Mutational analysis of a nanobody modelled against a DivIVA domain-containing protein

An aspartate near the end of a helix marked the binding site on the target, a DivIVA domain-containing protein from Actinomycetes. It lay between a partly hydrophobic helical surface and a highly charged loop. All structures and effects reported here came from a structural model and, although plausible, have not been checked by experiment.

Target sequence, possibly a single domain of the protein: MSQYFQVGKVDLWNPSNRVAELFVRTSEAVAPLVGVPTGIGPMRADDYEIDLDVFVGFVDALVSQYRRSSHPILRSLLEGFLATALVLVDRADRDLPALRADAPLDPRDVSVGADGISPLGDAERLKQLAVAQARAMPR

Starting nanobody, numbered sequentially rather than by an antibody scheme: QVQLVESGGGLVQAGGSLRLSCAASGFTVRLYKMAWYRQAPGKEREWVAAIAAFDDSTKYADSVKGRFTISRDNAKNTVYLQMNSLKPEDTAVYYCYVRVSGGYWGQGTQVTVSA

Structure prediction before any mutation:
């Protein structure tokens, strides 16, 4: 059995039911990190309708958190979700300001989790993961 | 420093073909949405084609759909626009475009299609 993630009449992704449910539950689990709604609506007739502006804002905020964090566990826990979400945003023809190559980081916003030598989250790594994940994301 | 350099334009008879190239530097073409625009004399610049960042999905303006193909060669860090069945109304300067930290345009390449 499979489900759809949609924006209006446009299908973005057609995962199995288990993968769809995991993605939605993961979005809800990480939403408190950024304090904004996910933009993923309730399932209706095997579909999840995405409020695109809200979803883009949610994903952009998470990318910003990822890029500000030197905590390796936080980065690791976010990467799979973010790479998948990046594919959805790209398929919806939207941009993520926090993913831009020269997006500035306010030093006061950087989360220093360890000894200060751990690297911050890398936007290029997220993009490379998104390329790989897109191969497994039928529409 | 981001740079885009278009080439491959020229004079061609109606029904002919041309392939435009957009050589990119300062970023990795594989990881960014890339687009072609064109501008005919006395007209506004218009979108022609785009290739998605991650899964290589393509989109085309209705006026070129079925005749033009956008593609990329990641090893050469280059984007192409294959233009077939050219018409006089395709005459324009063609521009490559990318958004990295901001929007970047190439200098453009002239395509002229004679009847």

That aspartate, target Asp90, formed hydrogen bonds with the backbone of nanobody Ala53 and Phe54 in CDR2. The Phe54 ring lay against target Leu86, Asp90, Lys127, Ala130 and Val131, and the adjacent Asp55 paired with target Arg91. In CDR1, Arg30, Leu31 and Tyr32 met the target helix running from Glu124 to Val131. Nanobody Lys33 and Lys59 formed salt bridges with Asp93 in the target loop, and Arg99 of CDR3 formed one with Asp95. Each step was compared with the baseline, the best design up to that point.

Step 1, Y32R/A53I/F54R, was predicted to be strongly deleterious. In the baseline, Tyr32 had hydrogen-bonded to target Glu124 and Lys127, while Ala53 and Phe54 held target Asp90 through their backbone. The variant could not be placed reliably on the target. Replacing an aromatic ring with a charge on a largely hydrophobic patch was a plausible cause, but the three mutations could not be separated.

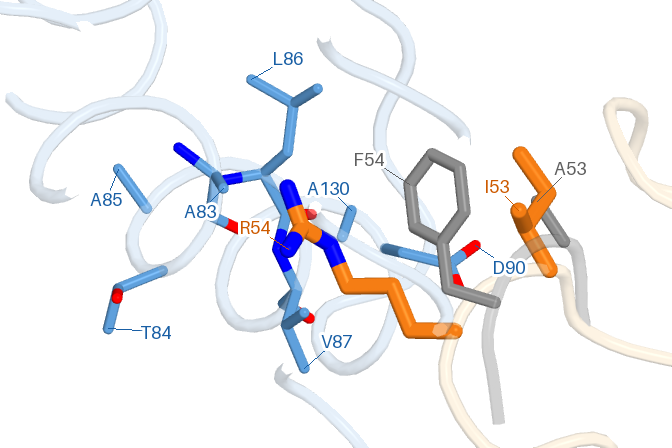
F54R and A53I near target Leu86, Val87, Asp90 and Ala130, with old side chains in gray, new ones in orange and target residues in blue. These views use one predicted model apiece and draw its polar contacts as dashes; the text counts only contacts that most of the models share.

Step 2, F54Y/D55E, was predicted to be beneficial. Tyr54 covered the same surface as the phenylalanine and extended to target Val87, although its backbone hydrogen bond to Asp90 was lost. Glu55, longer than aspartate by one methylene group, kept the salt bridge with target Arg91 and reached Ala134, while remaining near the like charge of Asp90. In CDR1, a hydrogen bond from the Leu31 backbone to target Lys127 replaced the one from Tyr32. Wider coverage of the helices may have explained the gain, and both mutations entered the baseline.

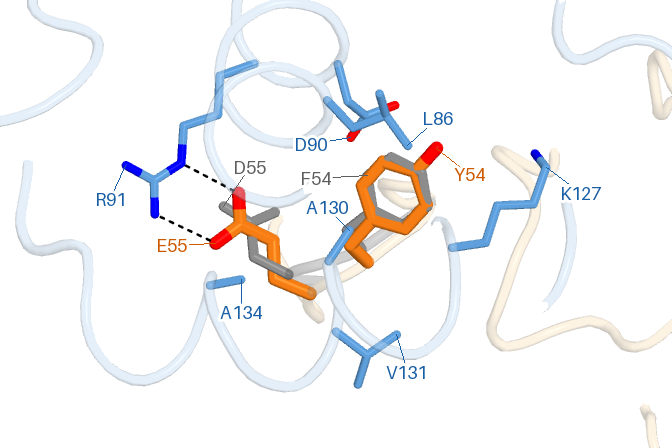
F54Y and D55E with target Leu86, Asp90, Arg91, Lys127, Val131 and Ala134.

Step 3, Y54K, was expected to hurt severely. The tyrosine had rested on target Leu86, Val87, Ala130 and Val131, and with lysine in its place the model found no dependable binding orientation. A flexible, charged chain was probably a poor substitute for a flat ring on this surface, even with target Asp90 nearby.

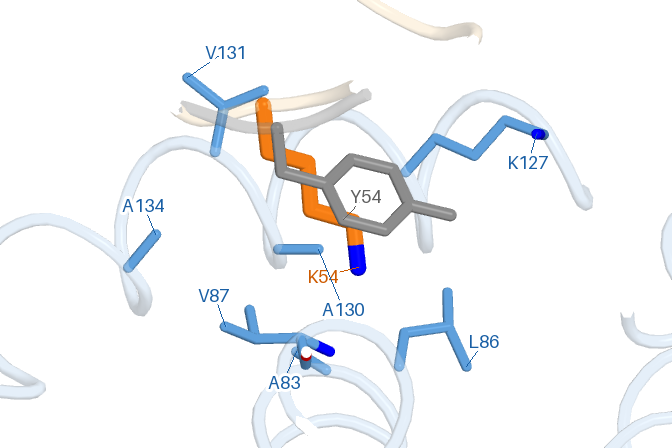
Y54K among target Leu86, Val87, Lys127, Ala130 and Val131.

Step 4, L31P/Y54F, produced a large predicted loss. Pro31 still touched target Lys127 but lost the leucine's contact with Gln128 and its backbone hydrogen bond to Lys127, consistent with proline lacking an amide hydrogen. Phe54 gave up target Val87 and recovered its backbone bond to Asp90. Because phenylalanine had been accommodated in the starting design, the proline was the likelier main cause, although it was not tested alone.

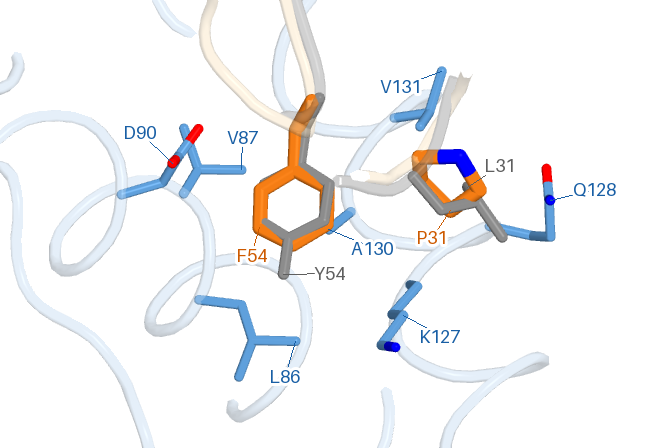
Y54F and L31P with target Leu86, Val87, Asp90, Lys127, Gln128 and Val131.

Step 5, S101N, was predicted to be neutral. Serine and asparagine at this CDR3 position both lay against target Asp102, so exchanging one small polar side chain for another appeared to add nothing. The baseline kept Ser101.

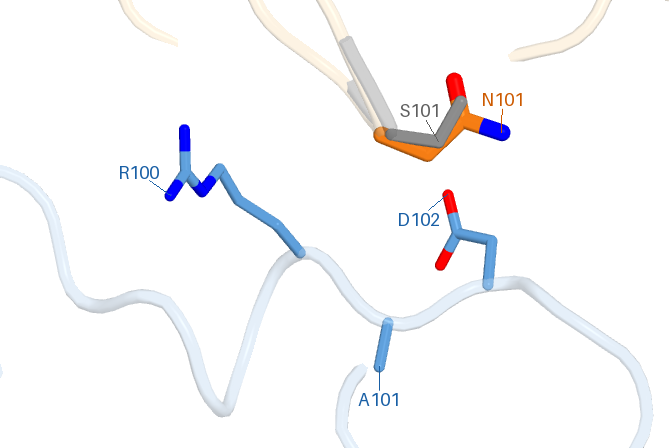
S101N beside target Arg100, Ala101 and Asp102.

In step 6, the Y54S variant was predicted to bind much more weakly. No credible complex was obtained once the ring spanning the two target helices was gone. Serine retained a hydroxyl group but was far too short to cover the same surface. Together with the lysine result, this suggested that the position depended on aromatic bulk.

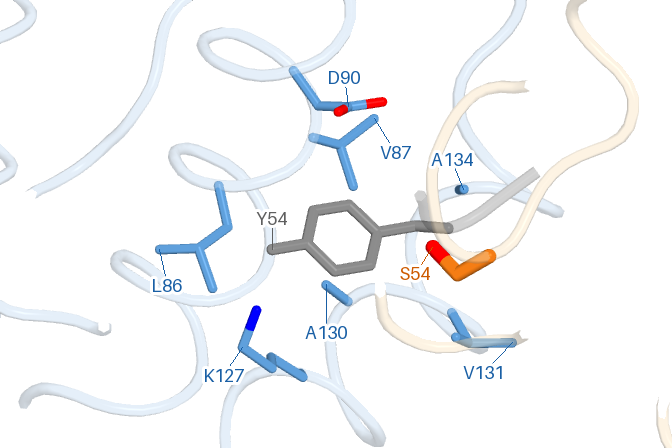
Y54S with target Leu86, Val87, Asp90, Lys127, Ala130 and Val131.

Step 7, E55L, was predicted to be very harmful. Glu55 had paired with target Arg91 and touched Ala134, whereas the leucine variant had no well-defined position on the target. Leucine removed the like charge near target Asp90 but could not form the salt bridge. The pairing with Arg91, shared by aspartate and glutamate, therefore seemed to outweigh that repulsion.

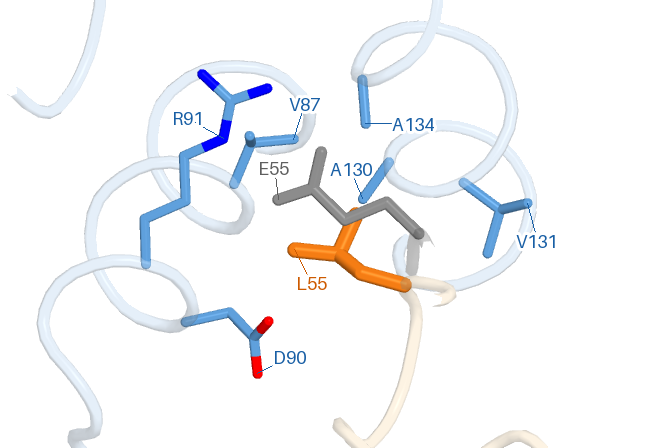
E55L near target Val87, Asp90, Arg91 and Ala134.

Step 8, K33R, was expected neither to help nor to hurt. In this baseline, Lys33 of CDR1 formed salt bridges with target Asp90 and Asp93. Arginine kept the bridge to Asp90, moved the other to Asp95, rested against Asp93 and hydrogen-bonded to the backbone of Arg94. These additional contacts brought no predicted advantage, perhaps because one charge pair had simply been traded for another, and the lysine stayed.

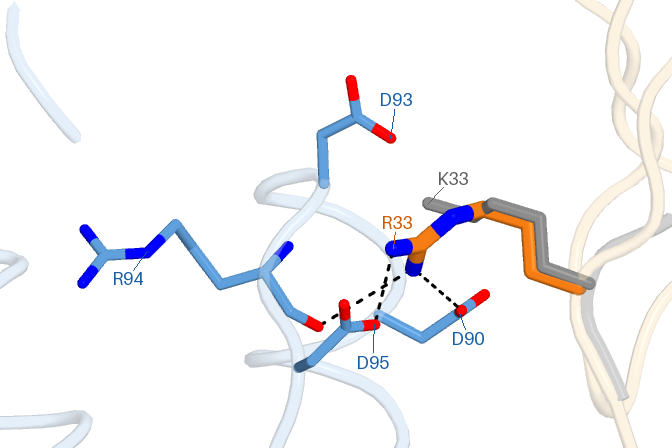
K33R facing target Asp90, Asp93, Arg94 and Asp95.

Step 9, A53Y, was predicted to be strongly deleterious. Ala53 had bound target Asp90 through its backbone, and the tyrosine variant could not be docked with any certainty. A main-chain hydrogen bond requires close approach, so a large side chain here probably prevented CDR2 from seating.

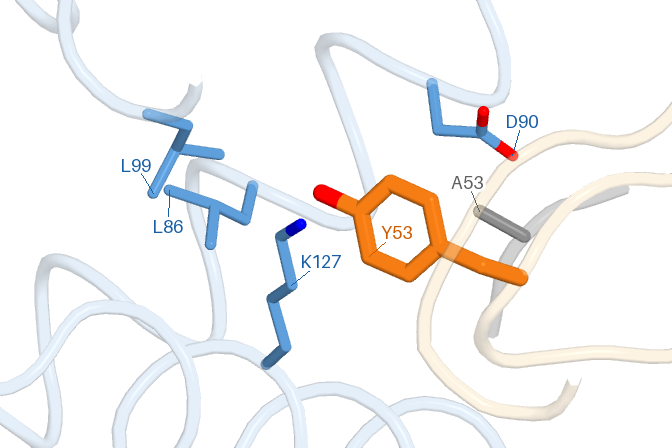
A53Y with target Leu86, Asp90, Leu99 and Lys127.

Step 10, V100D, gave a predicted gain. Val100 in CDR3 had only grazed target Arg100 and Ala101. The aspartate instead lay against target Asp95, a like-charge contact that did not itself explain the result. The surrounding interface also changed: nanobody Arg99 gained a salt bridge and a hydrogen bond to the backbone at target Asp93 and was no longer close to the positive charge of target Arg100. Nanobody Leu31 reached target Glu124, while Lys59 lost its bridge to Asp93. The benefit may thus have come indirectly, from repositioning of CDR3. V100D was carried forward.

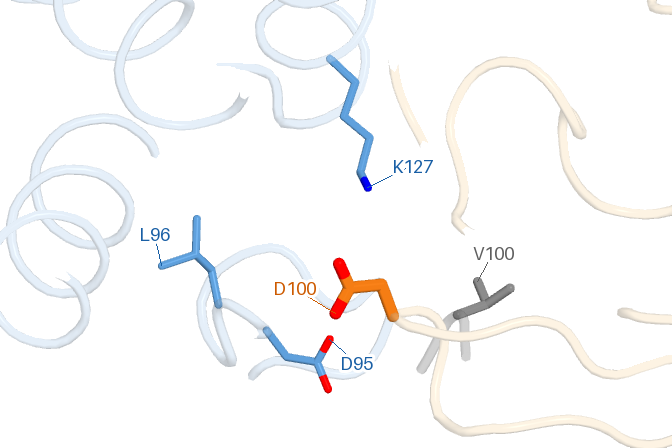
V100D with target Asp95, Leu96 and Lys127.

Step 11, Y32W/D100H, was expected to hurt. Trp32 lay against target Lys127 as the tyrosine had, with no new partner for its larger ring. His100 left target Asp95 and made only slight contact with target Arg100, and nanobody Arg99 lost its bonds to Asp93 and its close contact with Asp95. This partial reversal of step 10 suggested that Asp100 helped to position Arg99, although a contribution from the tryptophan could not be excluded.

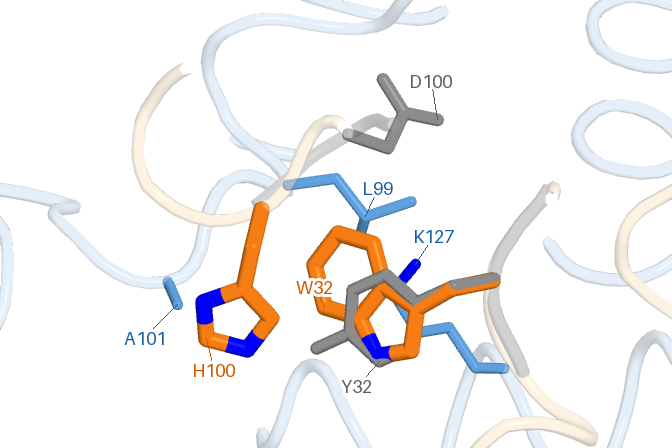
D100H and Y32W near target Leu99, Ala101 and Lys127.

For step 12, L31W/R99H/G102F, the predicted loss was large. Trp31 extended the leucine's footprint to target Val131 but lacked its backbone hydrogen bond to Lys127. His99 hydrogen-bonded to target Asp95 but made neither of the arginine's salt bridges, with Asp93 and Asp95. Phe102 found no persistent partner, whereas the glycine had brushed target Arg100. Restored bonds from nanobody Tyr32 to target Lys127 and from Lys59 to Asp93 did not compensate. Removing a positive charge from beside the acidic loop was one likely cause among the three changes.

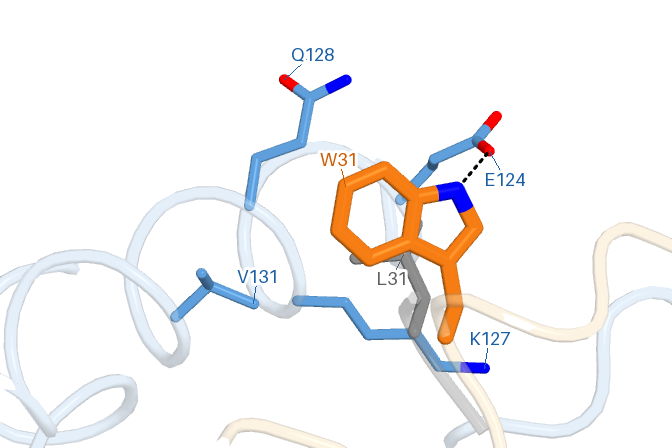
L31W against target Glu124, Lys127, Gln128 and Val131.

The variant of step 13, Y32A/K33Y/S101G, was predicted to bind more tightly. Ala32 lost the tyrosine's contact with target Lys127, and Tyr33 only skimmed Asp90 and Asp93, where the lysine had formed salt bridges. Nanobody Arg99 took over the bridge to Asp90, lay along target Arg94 and shifted its hydrogen bond from the backbone of Asp93 to that of Arg94. Gly101 formed a backbone hydrogen bond with target Asp95, whereas the serine had no stable contact in the baseline. Nanobody Glu55 was no longer close to target Asp90, and Leu31 lost its backbone bond to Lys127. Smaller side chains and the vacated acidic site may have let CDR3 settle closer to the target. No mutation could be credited individually, and all three joined the baseline.

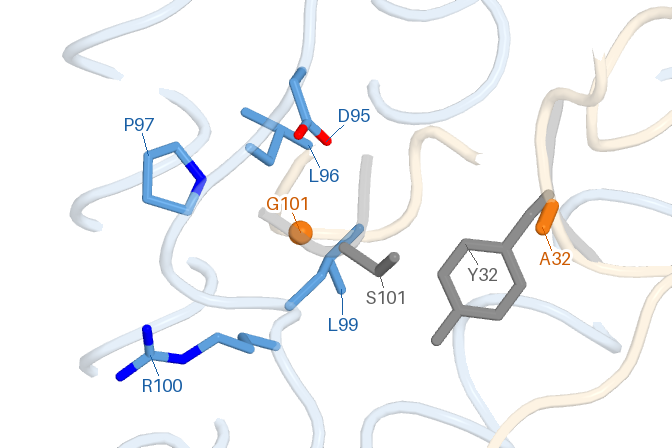
S101G and Y32A with target Asp95, Leu96, Pro97, Leu99 and Arg100.

Step 14, Y33P/A52G/G101A, was predicted to be very harmful. Tyr33 and Ala52 had made only marginal contact around target Asp90, and Gly101 had bonded to Asp95, yet the variant yielded no trustworthy complex. All three mutations altered backbone freedom, since proline restricts it, glycine increases it and alanine disfavors some conformations open to glycine. Distorted binding loops were therefore a possible explanation.

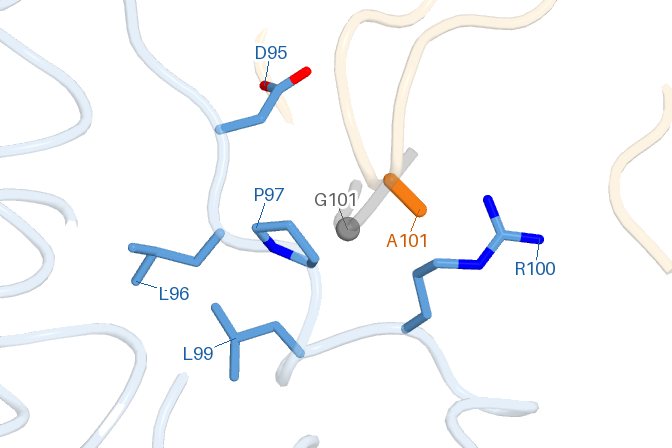
G101A beside target Asp95, Leu96, Pro97, Leu99 and Arg100.

Step 15, A52N/R99H, was expected to hurt greatly. Arg99 had bridged target Asp90 and Asp93 and lain along Arg94 and Asp95, while Ala52 sat just within reach of Asp90. The model could not settle on a placement for the variant. Histidine, shorter and mostly uncharged, was unlikely to replace the arginine, in agreement with step 12, but crowding by Asn52 may also have contributed.

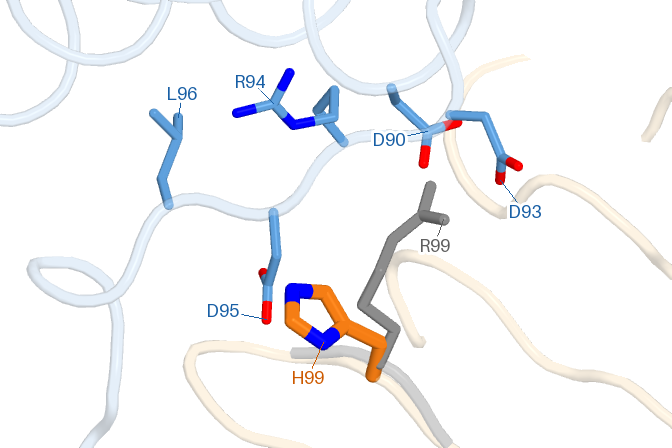
R99H with target Asp90, Asp93, Arg94 and Asp95.

The best design overall was that of step 13, carrying Y32A/K33Y/F54Y/D55E/V100D/S101G. It was predicted to bind far more tightly than the starting nanobody, and its interface was modelled with confidence. In that complex, nanobody Asp100 formed a salt bridge with target Lys127, and the Gly102 backbone joined that of Gly101 in bonding to target Asp95.

Final sequence: QVQLVESGGGLVQAGGSLRLSCAASGFTVRLAYMAWYRQAPGKEREWVAAIAAYEDSTKYADSVKGRFTISRDNAKNTVYLQMNSLKPEDTAVYYCYVRDGGGYWGQGTQVTVSA

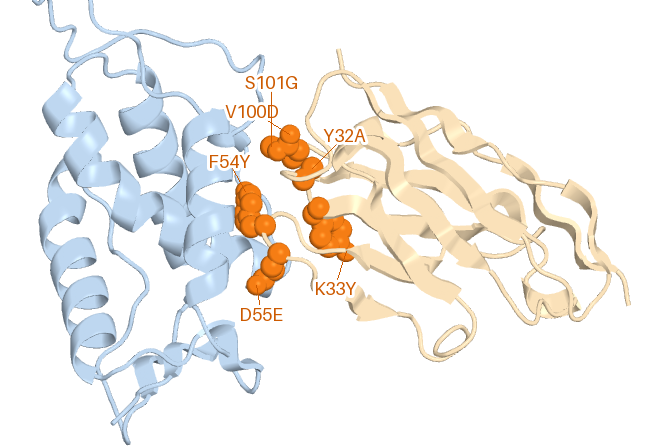
The final complex, with the target in pale blue, the nanobody in pale orange and side chains that differ from the start as orange spheres.

Overall, the predictions favored a binder that covered the helical patch and matched the charges around it. In CDR2, this meant an aromatic ring at position 54 over target Leu86, Val87, Ala130 and Val131, an acidic residue at 55 for target Arg91, and a small residue at 53 whose backbone could reach target Asp90. In CDR3, they favored arginine at 99 for target Asp90 and Asp93, aspartate at 100, and glycines at 101 and 102 close to target Asp95. Leucine at 31 suited the helix bearing target Lys127, whereas the original side chains at 32 and 33 were dispensable once CDR3 engaged the loop. The predictions argued against small or positively charged residues at 54, bulk at 53 and loss of the charge at 55. With less certainty, because these changes came in combinations, they also disfavored histidine at 99 or 100 and proline in CDR1.